Client: Here are the two sequences, starting with the target, an RNA polymerase sigma-70 region 2 domain-containing protein from Cytophagales.
Target: MKNEELFLKKLIQNDKAAVKEIFQANVPLLLKYGHRFTNDVSLVDECLVAVFIDLWKNRATLAQNKSIKIYLLETLRHKIEEKLSQLQLKRA
Starting binder, 66 residues: MSELSEALKTFVKAFAELAKSYSSEELKEIFKKEFGKLIRAENPDYSTEELGEAFLQVLEIIEKAQ

In silico complex, binder last:
């Protein structure tokens, strides 16, 4: 059984331990990925925490169509890009 | 079953005290700004496993706040 499929099943069943396991497995990857978009350490940290809050909040929707890792990466990129776009607008 | 380090216990306890005064939305904002500092600490007395456990405990505090 693939670990991601097991974690997804646990999330659907409201098992908060799944969030802990997903956090442990993915934080280093997400930090590395987020720093591809910005050198602002606190922005990456804030977005990373927000991603895991959203994972728990939106867990029922995930069961439909997405791998957890893809969801985490896409969500992190989106949150970082939104904040960067807002900063660019202020500078313009 | 990992036990939390003293630094993480202190964070969770301080967050529980904040929950007495702040709404769920305010707590989420504080959590986002402050927990990242724990993730990036240079010489932590805690593991990534302990960080994950502390994350869950804070999530539970936020869900109970309204």
Which part of the target is in play?

Consultant: A helical surface. Its greasy center includes the target's V19, F23, V49, F52, I53 and W56, with positive K16 and K20 near the binder's helix 3 and negative D45 and E46 near its helix 2. Those two binder helices make all the contacts. Everything here, complexes and binding outcomes alike, is computed from models, not measured.

Client: Take F55Y first. F55 is on the binder's helix 3, against the target's V19, F52 and I53. Would F55Y strengthen how the binder grips the target?

Consultant: No, the prediction is a weaker grip, so the parent stays. The model doesn't settle on a placement for Y55, so there are no new contacts to read. A likely reason is that tyrosine brings a polar hydroxyl into a greasy spot.

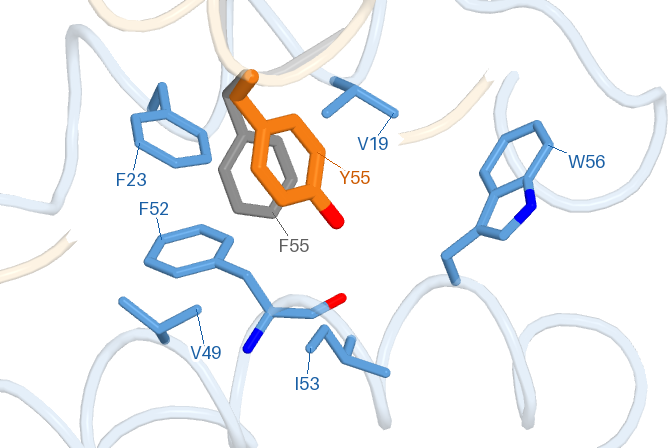
F55Y on the binder, old side chain gray and new one orange, with the target's V19, F23, V49, F52, I53 and W56 in blue. Each close-up shows one of several predicted models, with close polar atoms joined by dashes; the description keeps to bonds found in a majority of the models.

Client: Next, G52E, also on helix 3. G52 has no side chain and only just reaches the target's K20 and F23. Tell me plainly whether G52E helps or harms binding.

Consultant: It harms it, by prediction, and the parent is kept. A negative charge near K20 sounds attractive, but E52 gets no reliable placement. Perhaps the helices sit too close here for a long side chain.

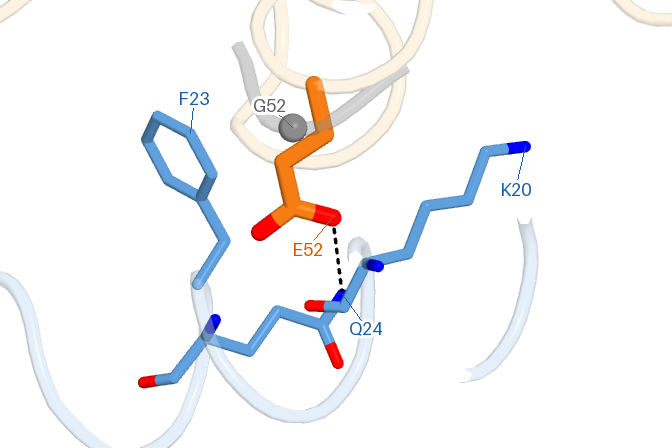
G52E on the binder, with the target's K20, F23 and Q24.

Client: On helix 2, K32 lies against the target's A50. Does the K32M variant lose affinity for the target?

Consultant: No, affinity is predicted to be about the same, so K32 remains in the parent. M32 still lies on A50 and adds V49. Swapping a charged chain for a greasy one suits those neighbors, but the extra contact brings no predicted gain by itself.

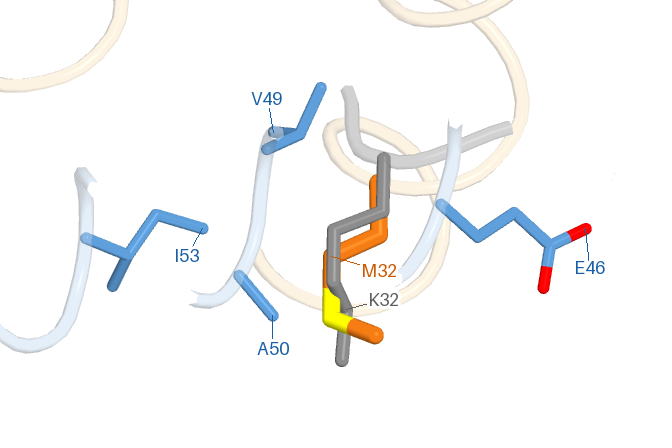
K32M on the binder, with the target's E46, V49, A50 and I53.

Client: Now a double candidate, F55A+L56Q. F55 touches V19, F52 and I53 on the target; its neighbor L56 touches K16 and V19. Explain what the pair does to binding.

Consultant: It is predicted to impair binding, and neither mutation is carried forward. Neither new residue has a trustworthy pose. The pair removes an aromatic ring and replaces a greasy side chain with a polar one, which probably costs packing, though the two effects can't be separated.

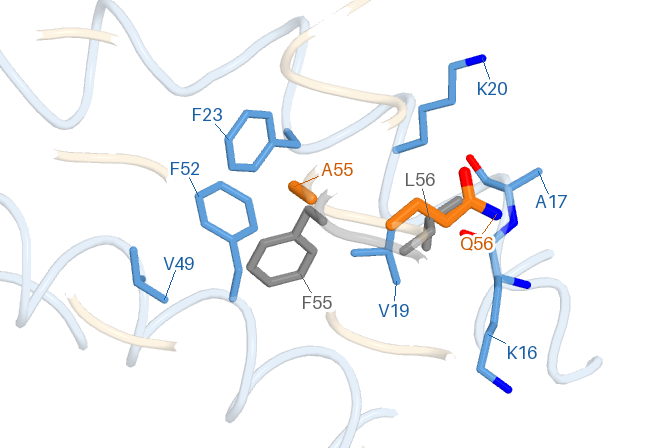
F55A+L56Q laid onto the earlier design's pose, with the target's K16, A17, V19, K20, F23, V49 and F52.

Client: Back to helix 2 with F31Y+K33Q. F31 packs against the target's V49 and I53, while K33 lies along its E46. Would that pair strengthen the grip?

Consultant: No, a weaker grip is expected, and the parent is unchanged. The model is unsure where Y31 and Q33 go. The pair adds a hydroxyl beside greasy residues and takes a positive charge away from negative E46; either could hurt, and this candidate can't say which does.

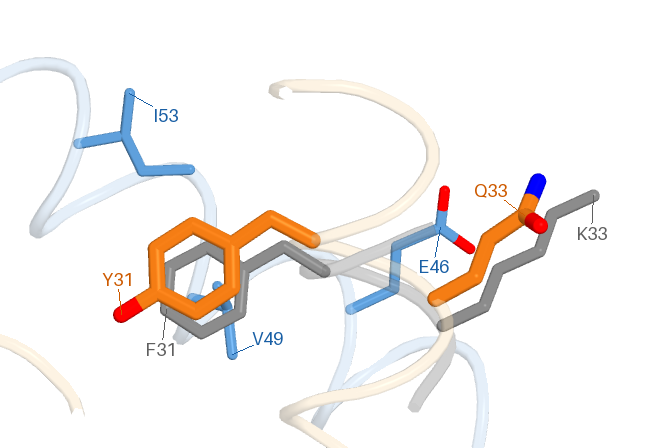
F31Y+K33Q on the binder, with the target's E46, V49 and I53.

Client: On helix 3 again, G52S+L56D. G52 is the glycine that just reaches K20 and F23, and L56 covers K16 and V19 on the target. Does this help or harm?

Consultant: Harms, according to the prediction, so both original residues stay. No dependable contacts emerge for S52 or D56. Aspartate could in principle attract K16, but it gives up leucine's greasy surface, a plausible cost; the serine may contribute too.

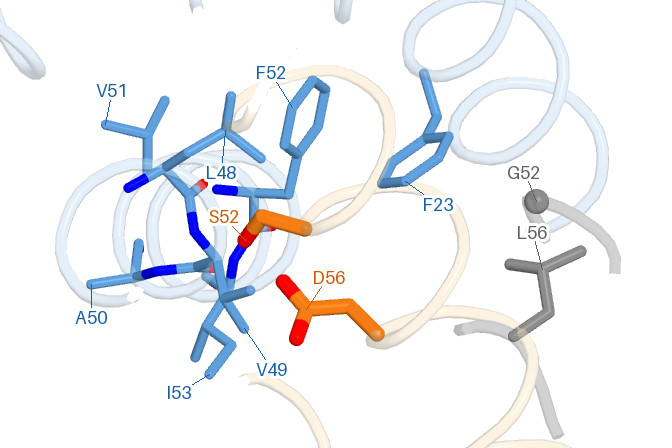
G52S+L56D laid onto the earlier design's pose, with the target's F23, L48, V49, A50, V51, F52 and I53.

Client: What about E49A+E63G? On helix 3, E49 lies against the target's Q24, and E63 has a salt bridge to K16 and a hydrogen bond to W56. Does this variant lose affinity?

Consultant: No, affinity is predicted to hold roughly level, and the parent stays as it is. A49 still touches Q24, while G63 has no lasting contact with the target. Elsewhere, K32 picks up I53 and I39 lets go of F23. The E63 contacts may be worth little overall, or another change may offset their loss.

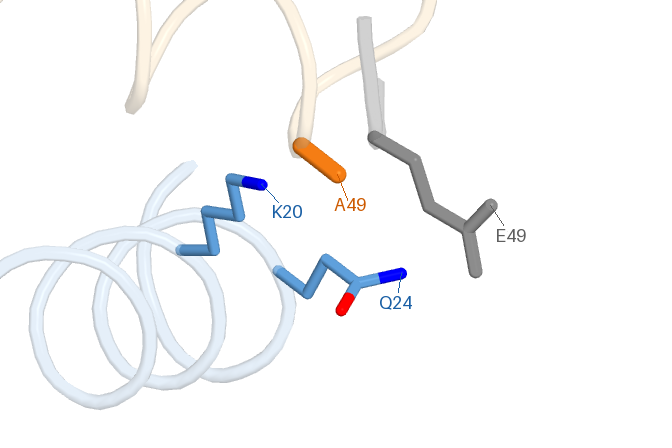
E49A on the binder, from the E49A+E63G candidate, with the target's K20 and Q24.

Client: T48I, then. T48 is on helix 3 and touches only the target's Q24. Explain what the mutation does to binding.

Consultant: It is predicted to enhance binding by a large margin, so T48I joins the parent. I48 keeps Q24 and reaches V27. The likely reason is that isoleucine offers more greasy surface than threonine. Around it, K32 now also touches I53, I39 trades F23 for L31, L56 loses V19, and E49's backbone hydrogen-bonds to Q24.

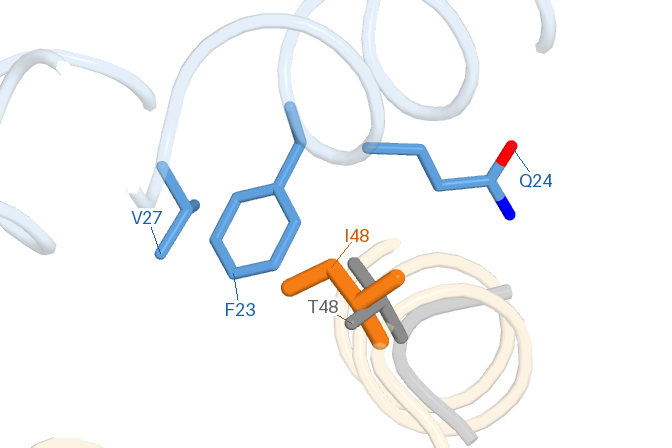
T48I on the binder, with the target's F23, Q24 and V27.

Client: With I48 now in the parent, try I48L+E53M. I48 touches the target's Q24 and V27; E53, further along helix 3, packs on K20 and forms a salt bridge with it. Would the pair strengthen the grip?

Consultant: No, the grip is predicted to weaken, and the parent keeps I48 and E53. L48 moves onto V27 and P28, and M53 still packs on K20 but without the salt bridge. Losing that charge pairing is a reasonable suspect, as is the shifted contact at 48; the pair leaves the blame shared.

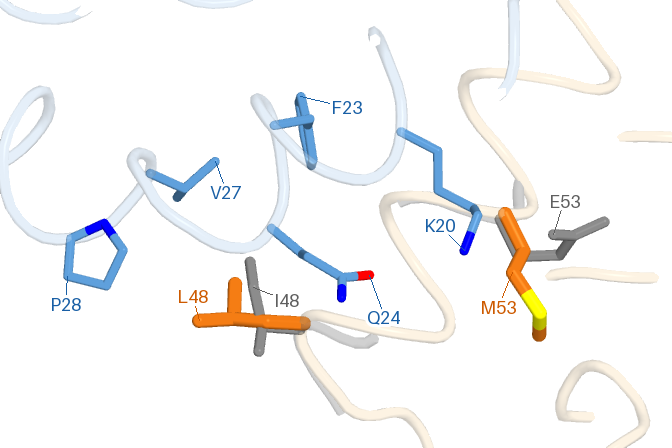
I48L+E53M on the binder, with the target's K20, F23, Q24, V27 and P28.

Client: M1N+A14R is far from the site. M1 is in the loop at the start of the chain, A14 is on helix 1, and neither touches the target. Does it help or harm?

Consultant: It helps, by prediction, and both mutations enter the parent. Yet N1 and R14 don't touch the target either, so the contacts offer no explanation, and nothing shows which of the two matters.

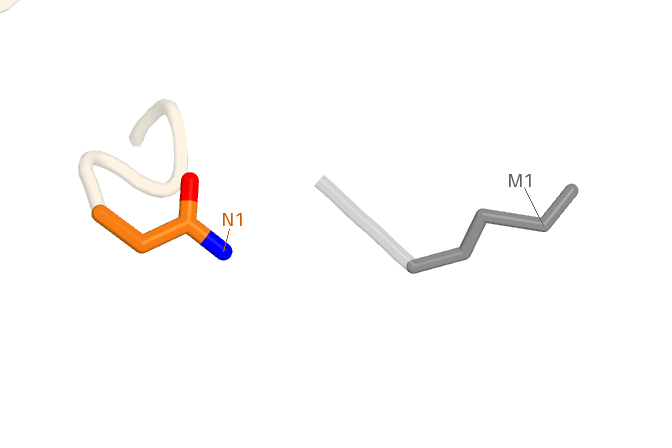
M1N, with the old binder laid onto the new pose; no target residue is close enough to be drawn.

Client: Now F31L+K32I on helix 2. F31 packs on the target's V49 and I53; K32 lies across V49, A50 and I53. Does this variant lose affinity?

Consultant: No, it is predicted to gain affinity, and both mutations are carried forward. L31 keeps I53 but drops V49, and I32 touches E46, A50 and I53. A greasy residue at 32 fits A50 and I53 better than a charged one, which may help, though the credit can't be divided. The gain comes even though R40 loses its salt bridge with the target's D45.

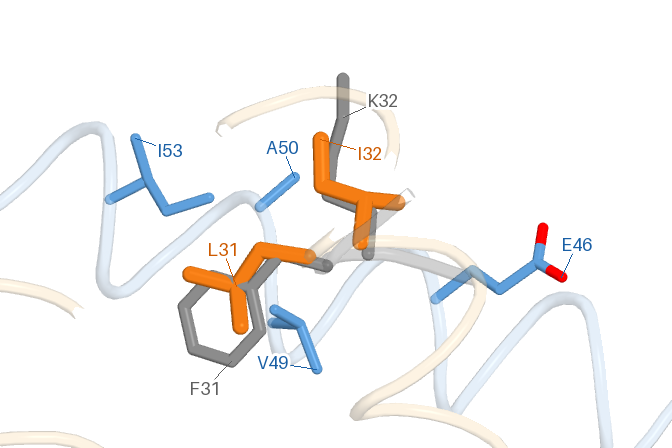
F31L+K32I on the binder, with the target's E46, V49, A50 and I53.

Client: F35 is also on helix 2, against the target's F23 and V49. Explain what F35L does to binding.

Consultant: It is predicted to leave binding about unchanged, so F35 stays in the parent. L35 touches the same two residues, and the only loss is L59's contact with V19. Probably either greasy side chain can serve here.

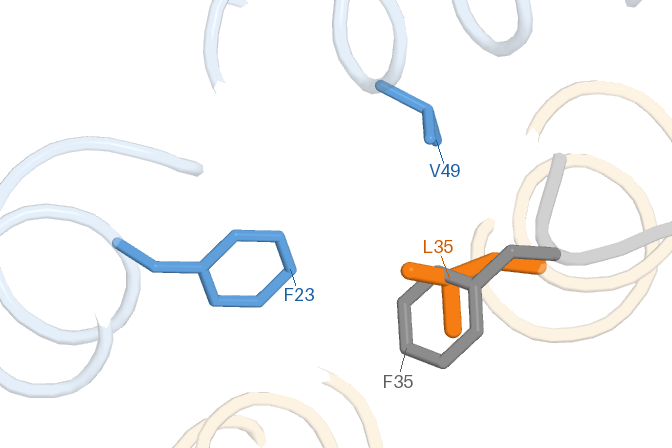
F35L on the binder, with the target's F23 and V49.

Client: Position 55 once more, in F55Y+E60Q. In this parent F55 packs on the target's V19, F23 and F52, and E60 lies on K16. Would the pair strengthen the grip?

Consultant: No, it is predicted to weaken it badly, and the parent is retained. Oddly, Y55 keeps all three contacts and its side chain hydrogen-bonds to the backbone of F52 and I53, while Q60 still touches K16. The contacts don't account for so large a drop. Q60 does give up a negative charge beside K16, but its share is unknown.

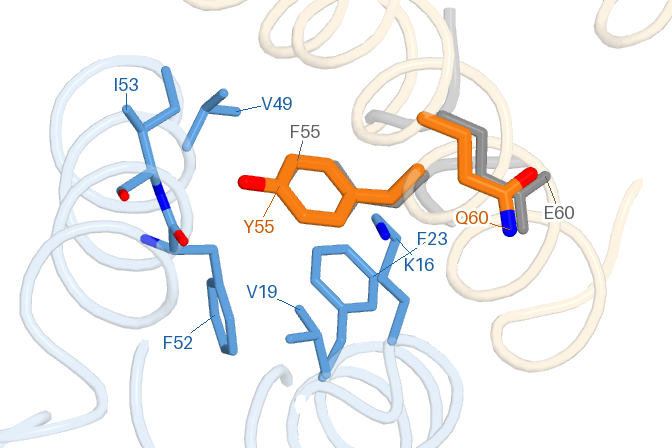
F55Y+E60Q on the binder, with the target's K16, V19, F23, V49, F52 and I53.

Client: Next, D45E+E63D. The binder's own D45 is in a loop, clear of the target. E63 packs on the target's K16 and W56, with a salt bridge to K16 and a hydrogen bond to W56. Does this help or harm?

Consultant: Neither, really; the prediction is about level, and the parent is left alone. The binder's E45 still touches nothing on the target. D63 keeps the salt bridge and the hydrogen bond but no longer packs on W56, as a shorter side chain might.

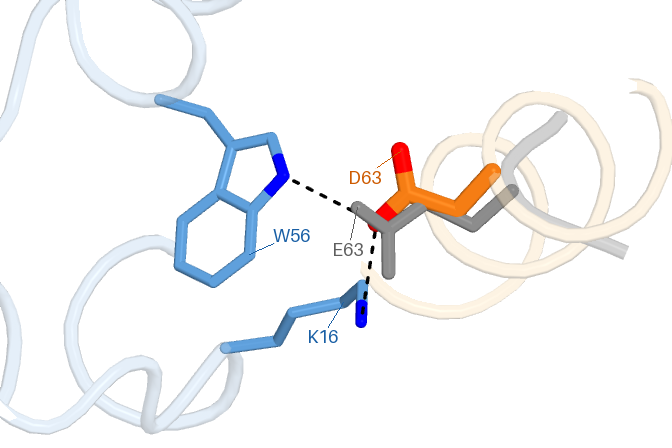
E63D on the binder, from the D45E+E63D candidate, with the target's K16 and W56.

Client: Consider G36A+I48R. G36, on helix 2, only just reaches the target's D45 and V49; I48 packs on F23, Q24 and V27. Does this variant lose affinity?

Consultant: Yes, a loss is predicted, so G36 and I48 remain. A36 packs on the target's D45 and E46. R48 leaves F23, keeps Q24 and V27, adds P28, and hydrogen-bonds through its side chain to Q24's backbone. Putting a charge where a greasy residue sat is a likely cost, though G36A may share in it.

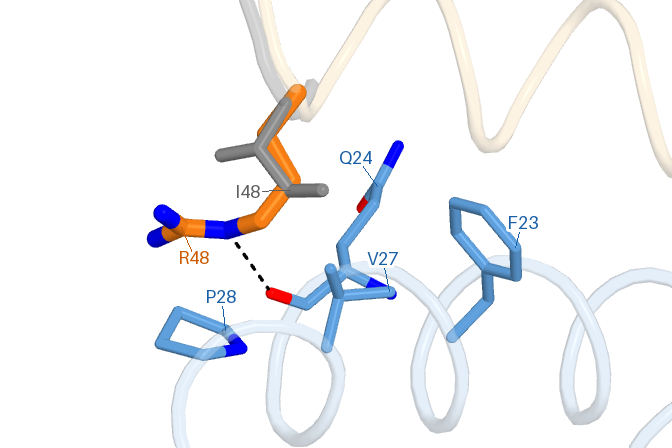
I48R on the binder, from the G36A+I48R candidate, with the target's F23, Q24, V27 and P28.

Client: And Y22K+A41K? Both positions are in binder loops, and neither touches the target. Explain what the pair does to binding.

Consultant: It is predicted to leave binding about where it was, so neither is adopted. K22 and K41 make no contact with the target, which fits the flat result.

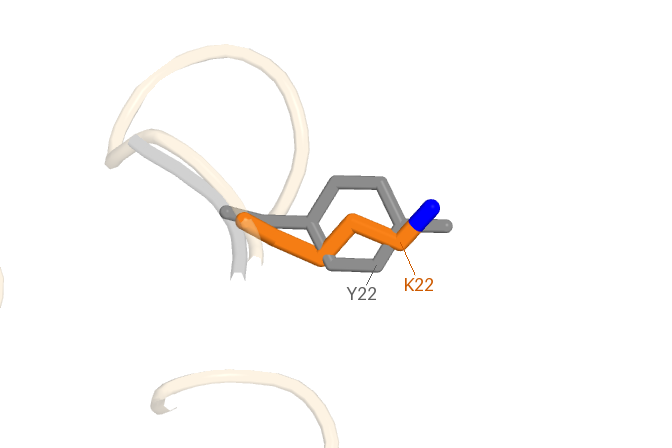
Y22K on the binder, from the Y22K+A41K candidate; no target residue is close enough to be drawn.

Client: So which design comes out on top?

Consultant: The parent carrying T48I, M1N+A14R and F31L+K32I, predicted to bind far better than the starting design.
Best design: NSELSEALKTFVKRFAELAKSYSSEELKEILIKEFGKLIRAENPDYSIEELGEAFLQVLEIIEKAQ

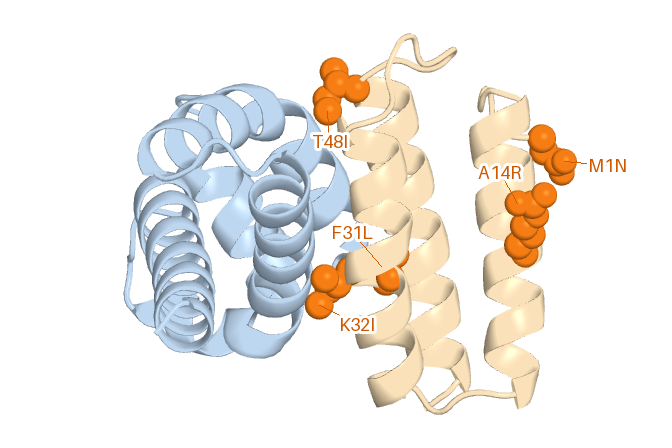
The whole final complex, target pale blue and binder pale orange, with the side chains that differ from the start as orange spheres.

Client: What does this target want from a binder?

Consultant: The predictions favor a greasy core with charges around it. Position 48 has the clearest lesson: isoleucine, touching F23, Q24 and V27, far outdoes threonine, while leucine and arginine fared worse in pairs. At 55, keep phenylalanine against V19, F23 and F52; tyrosine alone is predicted to hurt. Leucine is the safe choice at 56, since polar replacements appeared only in losing pairs. Position 35 accepts phenylalanine or leucine, and leucine at 31 with isoleucine at 32 works as a pair on I53 and A50.

For charge, glutamate at 53 suits K20 and lysine at 33 suits E46, though both were tested only in pairs. Position 63 looks forgiving, even with its link to K16 removed. Avoid glutamate at glycine 52, and treat other additions there with caution. Finally, M1N+A14R is a reminder that a predicted gain can come with no new contact to explain it.